The target is the ribosomal processing cysteine protease Prp from an Oscillospiraceae bacterium, and the binder is a nanobody.

Target sequence, possibly one domain of the protein: MIRVYAWRQADRCRLFVLGHANSGAERDIVCAGVSALTGALVFQAVQSEYCRHTRYRMAPGEIFLSCRGLGDGFETVISGLTAIARQYPAHLQIENAS

Starting nanobody, numbered sequentially along its chain as the target is: EVQLVESGGGLVQPGGSLRLSCVGSGRTFSDYDMGWYRQAPGQEPEFLARIDVDGVPIYADSVKGRFTISRDLAKSTVYLQMDYLKPEDTAVYYCNASSNGEEDAAWGQGTQVTVSS

Computed backbone of the complex, before any changes:
Amino acid sequence: MIRVYAWRQADRCRLFVLGHANSGAERDIVCAGVSALTGALVFQAVQSEYCRHTRYRMAPGEIFLSCRGLGDGFETVISGLTAIARQYPAHLQIENAS
Amino acid sequence: EVQLVESGGGLVQPGGSLRLSCVGSGRTFSDYDMGWYRQAPGQEPEFLARIDVDGVPIYADSVKGRFTISRDLAKSTVYLQMDYLKPEDTAVYYCNASSNGEEDAAWGQGTQVTVSS
Repeated sequence: MIRVYAWRQADRCRLFVLGHANSGAERDIVCAGVSALTGALVFQAVQSEYCRHTRYRMAPGEIFLSCRGLGDGFETVISGLTAIARQYPAHLQIENAS
Repeated sequence: EVQLVESGGGLVQPGGSLRLSCVGSGRTFSDYDMGWYRQAPGQEPEFLARIDVDGVPIYADSVKGRFTISRDLAKSTVYLQMDYLKPEDTAVYYCNASSNGEEDAAWGQGTQVTVSS
């Protein structure tokens, strides 16, 4: 089970993604989708001139991002993760979304 | 590398409270986000709480309102206050520390919490 914790306060966004998709045929599809969405957000946060105070970690089973100045891309990624969770509830769950 | 030691576990009755401590040594404690996890036998590890370098907490829904994470930078310690404990909270509790970038997280050895009448 992958669990996603997402939170925005003022212009600071936080994302915390833990765990692994359950075994089965959909595991690779879910992992690929989560990795693509979260990776895109981390990449934007690291490279954007508008982002400040970026902290991140990308490791097996753990993705963390904290960033100020990240725009609506944060909500877009959360919407994408939510869509995956809706289709694959046995593999991905959104928690503490604001 | 930082080294972590958990303490404060023990046996408590349902409805009771415990405060866990996680003391860090080694590198500057203020550079780490700190987390608490638990694992019961035969189950996957469960995330409980995390506190970032700015002191902002995140909680798992299963413990929100009952557990409180806090940190004391001067003592290089992170705490987990656990209130209204239930038998389902019985597990080994672990803290972890993660820094910015790709360094592996440091983990403590765990402290046993048992909630039973």

The structures here are computed models, and whether each change strengthens or weakens binding is likewise a computed prediction that no measurement has confirmed.

The first variant combines two swaps, D54A and E102Y. In the starting design, D54 sits in CDR2 and forms a salt bridge with the target's R14. E102, in CDR3, makes only light contact with the target's R57 and M58. Together, the swaps are predicted to be deleterious, so the starting design remains the best design so far. The model gives no reliable placement for either new side chain. A likely contributor is the lost negative charge at 54, since alanine cannot pair with R14, but the two swaps are not separated.

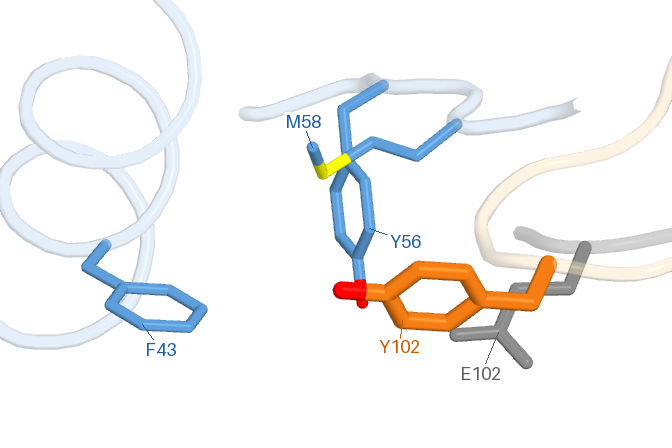
Close-up of E102Y, with the old side chain in gray, the new one in orange and the target's F43, Y56 and M58 in blue. Throughout, dashed lines are the polar contacts of just the one model drawn; the text counts only contacts that most of the models share.

The next variant stays in CDR3 with S99D and A105G. S99 lies lightly against the target's R55, Y56 and R57, while A105 just reaches R57. Computed binding goes down, and neither swap is kept. An acid placed near two arginines might look promising, yet the new interface is not modelled reliably enough to show what D99 or G105 does. The contacts leave this result unexplained.

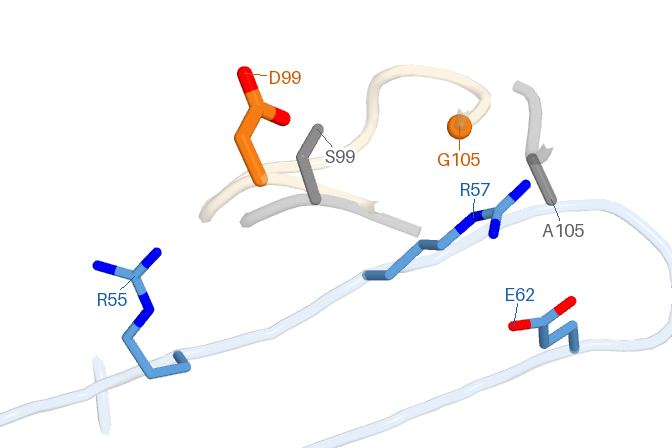
Close-up of S99D and A105G, with the target's R55, R57 and E62.

V53K and E103D come next. V53, in CDR2, packs against the target's R55. E103, in CDR3, uses its backbone to hydrogen-bond with R57. This variant ranks worse than the best design so far, which stays unchanged. Its contacts cannot be read with confidence, but K53 would bring a positive charge toward the already positive R55, and repulsion there is a plausible reason. E103D keeps its negative charge on a shorter side chain, and its own effect is unknown.

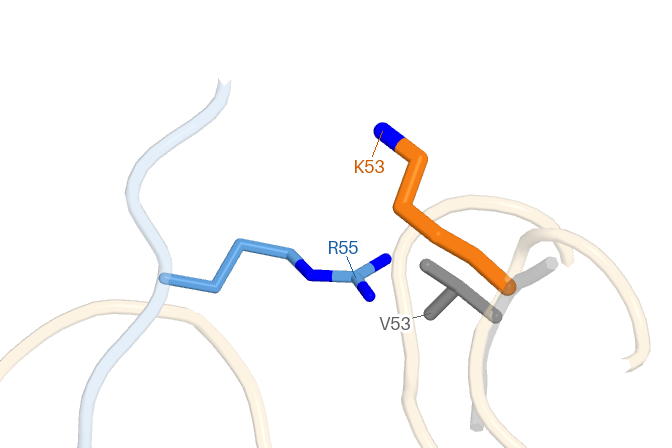
Close-up of V53K beside the target's R55.

Another pair joins T28N in CDR1 to G101E in CDR3. T28 has no lasting contact with the target, whereas G101 forms a backbone-to-backbone hydrogen bond with the target's Y56. The modelled interface deteriorates, and both swaps are dropped. No dependable pose emerges for N28 or E101. Glycine has no side chain to accommodate, so the added bulk of glutamate may disturb the close backbone pairing in this particular pose.

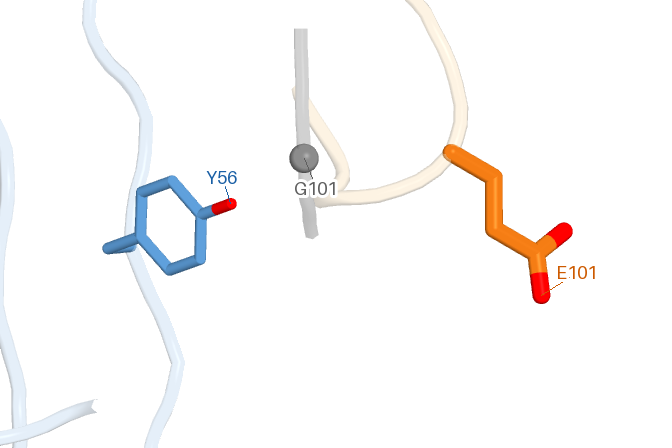
Close-up of G101E, laid onto the earlier design's pose, with the target's Y56.

V56F and N100A are then tried together. V56, in CDR2, packs against the target's W7 and R14. N100, in CDR3, packs on R55, and its side chain hydrogen-bonds to the backbone of Y56. The pair is predicted to be beneficial and becomes the best design so far. F56 still covers W7 and R14, while A100 keeps its packing on R55 but loses the hydrogen bond. The larger aromatic surface of F56 probably suits W7 in this pose, though the gain belongs to the pair.

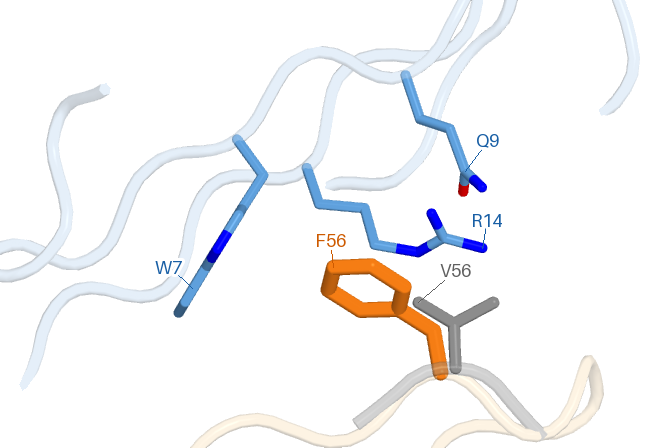
Close-up of V56F, with the target's W7, Q9 and R14.

On that new background, D33Q changes CDR1 and Y59F changes CDR2. D33 forms a salt bridge with the target's R55, and the backbone of Y59 hydrogen-bonds to the target's N96. The combination is expected to reduce affinity and is not carried forward. Q33 now packs on F64 without the salt bridge, and F59 has only slight contact with Y5, its backbone hydrogen bond gone. Losing the charge pairing with R55 is a likely cost in this pose, although the change at 59 may also matter.

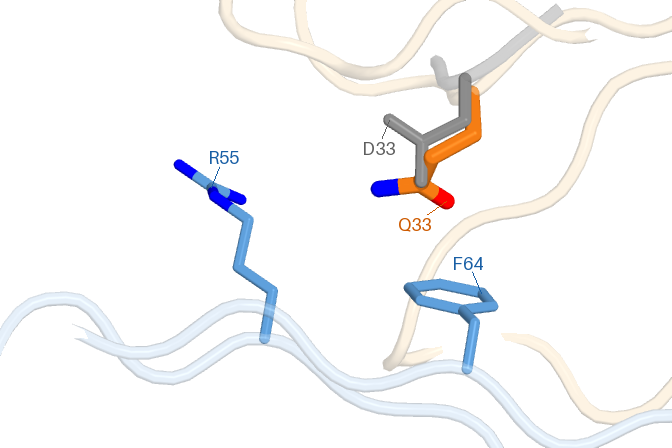
Close-up of D33Q, with the target's R55 and F64.

A triple variant brings R50I and F56Y in CDR2 together with D104E in CDR3. R50 packs on the target's F16 and F64, F56 covers W7 and R14, and D104 only grazes R57. Computed binding goes down by a large margin, so all three swaps are discarded. The model cannot place the new residues convincingly. Isoleucine is greasy enough to sit beside phenylalanines, so polarity alone does not account for the loss, and the contacts offer no clear culprit.

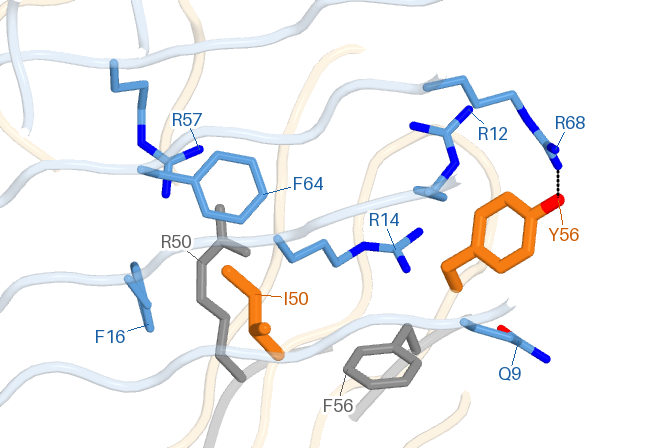
Close-up of F56Y and R50I, with the target's Q9, R12, R14, F16, R57, F64 and R68.

V53Y and A100W put two large aromatic residues where smaller ones pack on the target's R55, one from CDR2 and the other from CDR3. The variant ranks far worse, leaving the best design so far in place. Both aromatics still pack on R55. Elsewhere, Y37 gains packing on L18 and R50 gains a salt bridge with E62, but I58 loses its contact with Y5. Crowding around R55 is one possible explanation, yet the listed contacts do not account for so large a drop.

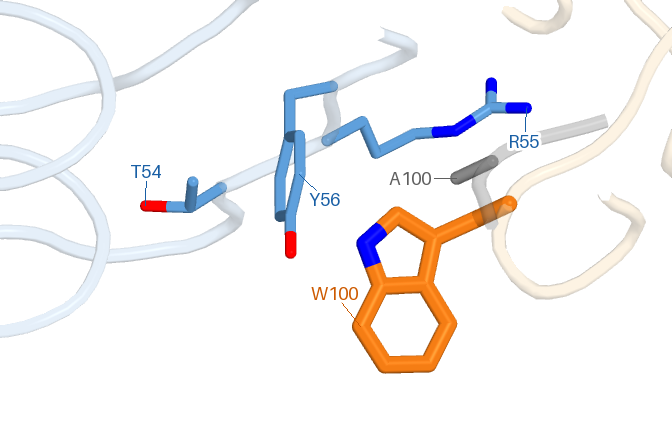
Close-up of A100W, with the target's T54, R55 and Y56.

R50D reverses the charge at a CDR2 position that packs on the target's F16 and F64. Its companion, S98A, trims a CDR3 residue that packs on R57. This variant is predicted to be beneficial, and both swaps are carried forward. D50 keeps contact with the two phenylalanines and adds a salt bridge with R14, while A98 packs on F64 instead of R57. The pose also shifts: D33 exchanges its salt bridge with R55 for packing on R55 and F64, the backbone of D31 hydrogen-bonds to R55, F47 leaves L18, and V53 leaves R55. Opposite charges at D50 and R14 offer a sensible reason for the gain, though the shift and S98A could contribute.

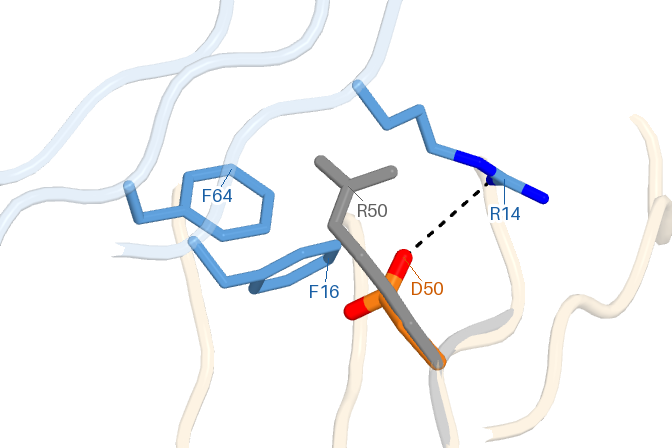
Close-up of R50D, with the old binder laid onto the new pose and the target's R14, F16 and F64 shown.

Now D50A and D52G remove two acids from CDR2. D50 has the contacts just described, and D52 forms salt bridges with the target's R12 and R14 while packing on R14. The modelled interface deteriorates, so both acids stay. A50 retains only F16, and G52 merely skims R14. D33 and D54 pick up salt bridges with R14, but I58 loses the target's S98 and the binder's N96 loses its packing on R57. The likely problem is that two negative charges vanish from an arginine-rich surface, which the new salt bridges do not appear to offset.

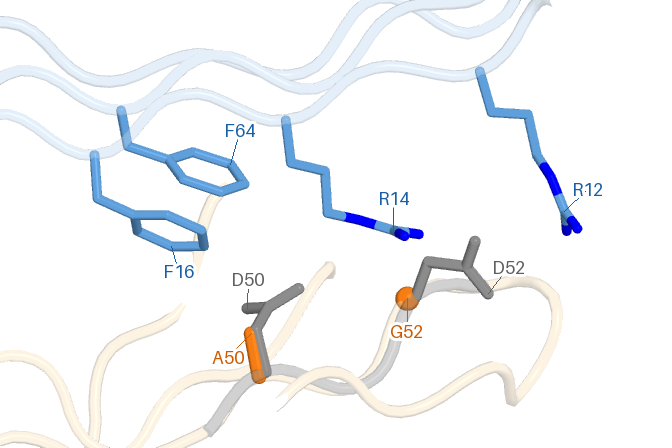
Close-up of D50A and D52G, with the target's R12, R14, F16 and F64.

I58A and Y59H alter neighbors in CDR2. I58 packs on the target's W7, R14, F16 and S98, while Y59 pairs backbone to backbone with S98. Together they are predicted to be deleterious, and the best design so far stands. A58 still touches W7 and R14 but no longer reaches F16 or S98, and F56 also loses W7. H59 preserves the backbone pairing. The smaller side chain at 58 probably covers too little of this surface, although the histidine's effect is not isolated.

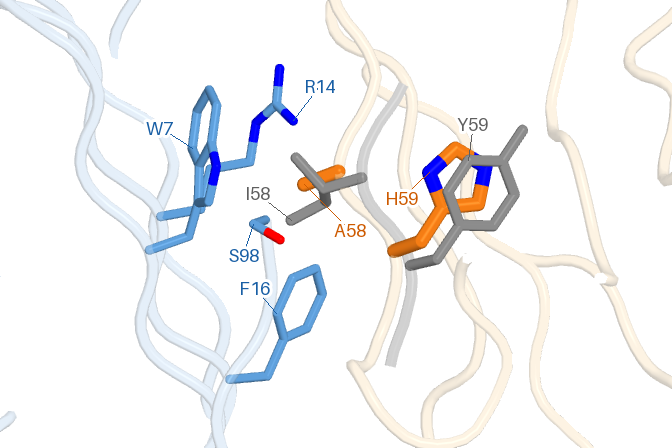
Close-up of I58A and Y59H, with the target's W7, R14, F16 and S98.

P57G in CDR2 accompanies N96D in CDR3. P57 lightly touches the target's R14, and the binder's N96 both hydrogen-bonds to and packs on R57. The variant ranks worse and is set aside. D96 does form a salt bridge with R57, but it also lies near the target's E62, which carries the same charge. That repulsion may offset the new attraction. G57 has no lasting contact, and A100 loses its packing on R55, so the blame cannot be assigned to one swap.

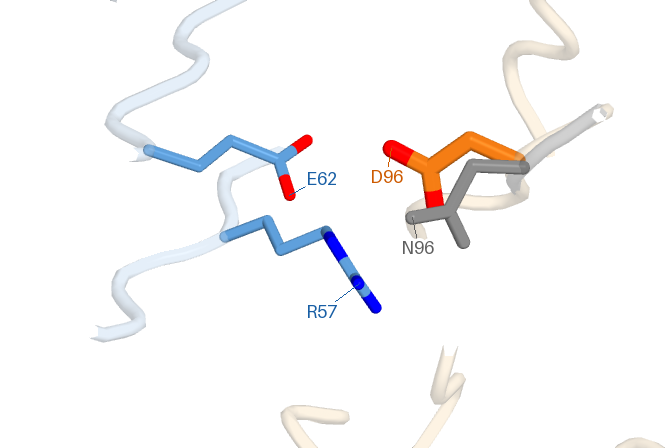
Close-up of N96D, with the target's R57 and E62.

With D50P and I58F, CDR2 changes at two positions that make broad contact. D50 bridges to the target's R14 and packs on F16 and F64; I58 covers W7, R14, F16 and S98. The pair is expected to reduce affinity sharply, and neither swap survives. The new arrangement cannot be modelled with confidence. Proline has no charge to offer R14, which may explain part of the loss, while the larger ring at 58 remains a second suspect.

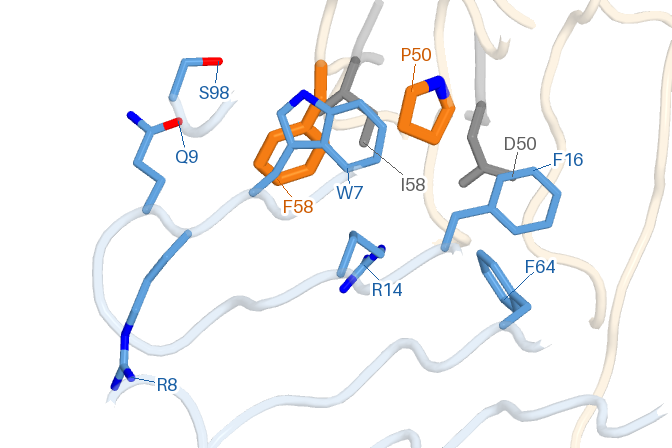
Close-up of I58F and D50P, with the target's W7, R8, Q9, R14, F16, F64 and S98.

D33Q returns, now alongside V53I and G101R. In the shifted pose, D33 packs on the target's R55 and F64 and hydrogen-bonds to S66. V53 only lightly meets R55, and G101 has no steady contact. This time the modelled interface improves, and the three swaps join the best design so far. Q33 preserves every listed contact of D33, I53 packs on H53 and R55, and R101 remains without a steady partner. E102 gains Y56 and A105 gains R57, while A100 loses R55. The larger greasy side chain at 53 is a reasonable source of added contact, but the benefit belongs to the trio.

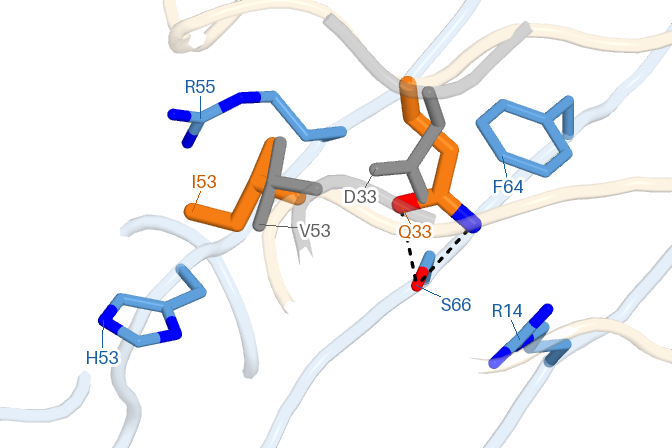
Close-up of D33Q and V53I, with the target's R14, H53, R55, F64 and S66.

Four swaps follow: F56V, P57T and Y59F in CDR2, with A98S in CDR3. F56 packs on the target's W7 and R12, and its backbone hydrogen-bonds to R14. P57 has a slight contact with R14, Y59 pairs backbone to backbone with S98, and A98 packs on R57 and F64. The set is expected to enhance affinity and becomes the best design so far. V56 gives up W7 but keeps R12 and the backbone bond; T57 and F59 retain their predecessors' contacts. The binder's S98 replaces packing with a hydrogen bond to R57, while I53 loses R55. A small polar residue plausibly suits R57, but no single swap earns the credit.

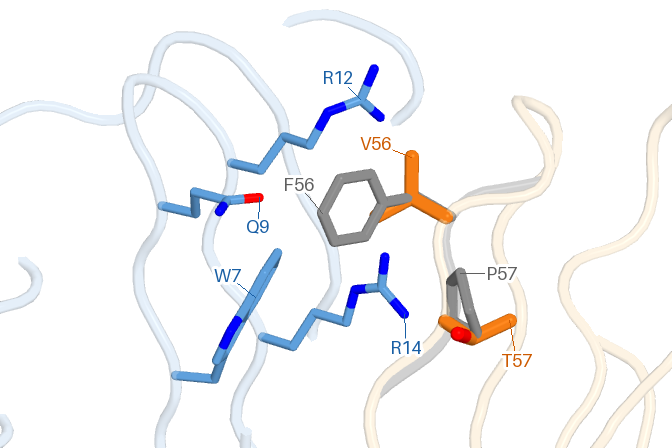
Close-up of F56V and P57T, with the target's W7, Q9, R12 and R14.

The next CDR2 variant contains I51L, D54K and F59L. I51 grazes the target's R14. D54 packs on R12 and forms salt bridges with R12 and R68, and F59 pairs with S98 through the backbone. Computed binding falls heavily, so the previous design is retained. None of the new residues has a trustworthy placement. Turning an acid into lysine beside two arginines probably replaces attraction with repulsion, though the leucines may add to the damage.

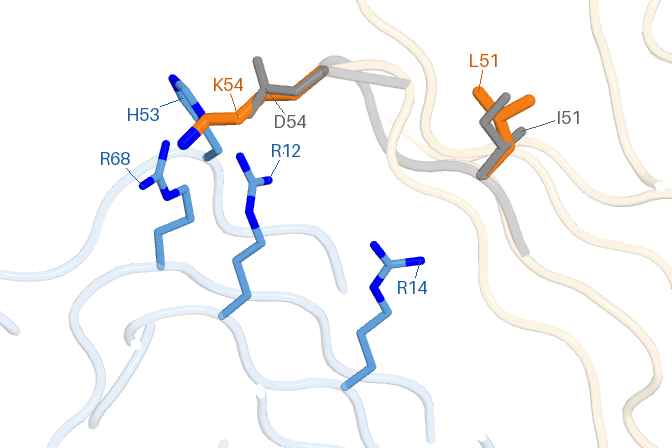
Close-up of D54K and I51L, laid onto the earlier design's pose, with the target's R12, R14, H53 and R68.

D52G is tried again, this time with V56I. D52 still bridges to the target's R12 and R14, and V56 packs on R12 with a backbone hydrogen bond to R14. The variant ranks worse and is not adopted. I56 adds packing on W7 and keeps its other contacts, but G52 barely meets R14. I53 regains R55, S98 gains F64, and D54 gains a salt bridge with R14 while losing R68 and its packing on R12. D50 also loses a backbone hydrogen bond to R14. The missing charge at 52 is the likelier weakness, given that I56 gains contact.

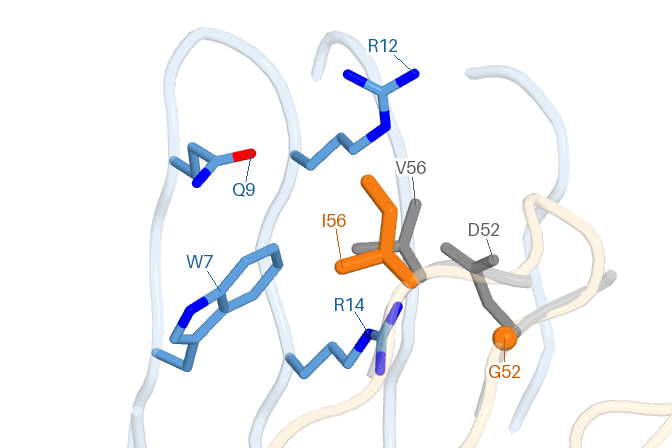
Close-up of V56I and D52G, with the target's W7, Q9, R12 and R14.

I51L appears once more, paired with S98R. I51 has its slight contact with the target's R14, and the binder's S98 hydrogen-bonds to R57. The pair is predicted to be deleterious, so the best design so far is unchanged. L51 behaves much like I51, whereas R98 packs on F64 and loses the bond to R57. Y37 and W107 also gain F64, but Q33 loses it, Y37 loses its hydrogen bond to R57, and V56 leaves R12. Another positive charge near R57 is a plausible liability.

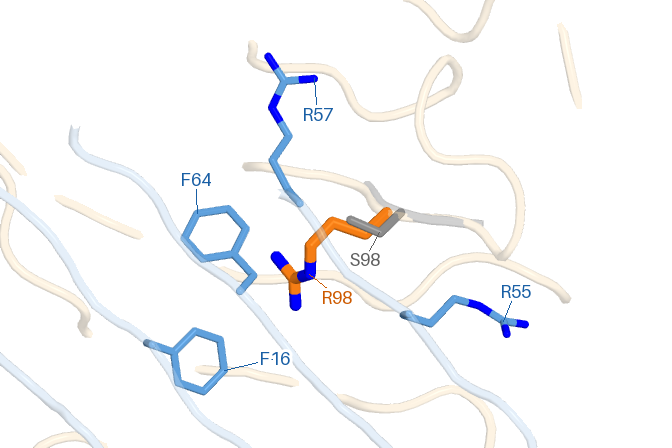
Close-up of S98R, with the target's F16, R55, R57 and F64.

The overall best is the design that gained F56V, P57T, Y59F and A98S, and it is predicted to bind far better than the start. Positions 56 and 98 have returned to their original valine and serine, so the lasting changes are D33Q, R50D, V53I, P57T, Y59F, N100A and G101R.

Sequence of the best design: EVQLVESGGGLVQPGGSLRLSCVGSGRTFSDYQMGWYRQAPGQEPEFLADIDIDGVTIFADSVKGRFTISRDLAKSTVYLQMDYLKPEDTAVYYCNASSAREEDAAWGQGTQVTVSS

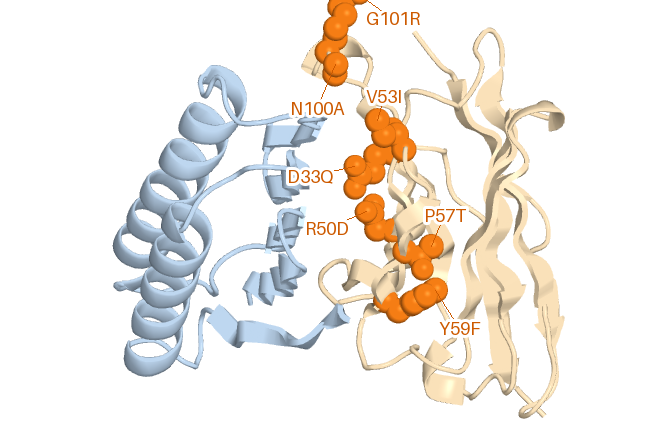
The whole complex, with the target in pale blue, the binder in pale orange and the side chains that differ from the start as orange spheres.

What this target wants, according to the predictions, is an acidic CDR2 facing its basic surface. D50, D52 and D54 answer R12, R14 and R68, and every variant that removes one of these acids ranks worse, though always alongside another swap. Beside them, I58 fills a mixed patch of W7, R14, F16 and S98; both alanine and phenylalanine appear there only in losing combinations.

Around R55 and R57, the predictions favor modest side chains. Isoleucine at 53, alanine at 100 and serine at 98 all belong to the best design, while N96 offers R57 a polar partner without adding charge near E62. Lysine at 53 or 54 and arginine at 98 are best avoided, as is the pairing of large aromatics at 53 and 100. Positive charge is not excluded everywhere, since R101 is tolerated where it has no steady contact.

Context matters too. Glutamine at 33 accompanies a loss when it replaces a salt bridge, then a gain once the pose has shifted. Position 56 accepts phenylalanine in one setting and valine in another. At 59, the backbone pairing with S98 is the main contact, and F59 preserves it. Because the swaps were tested in groups, these are preferences to test one by one.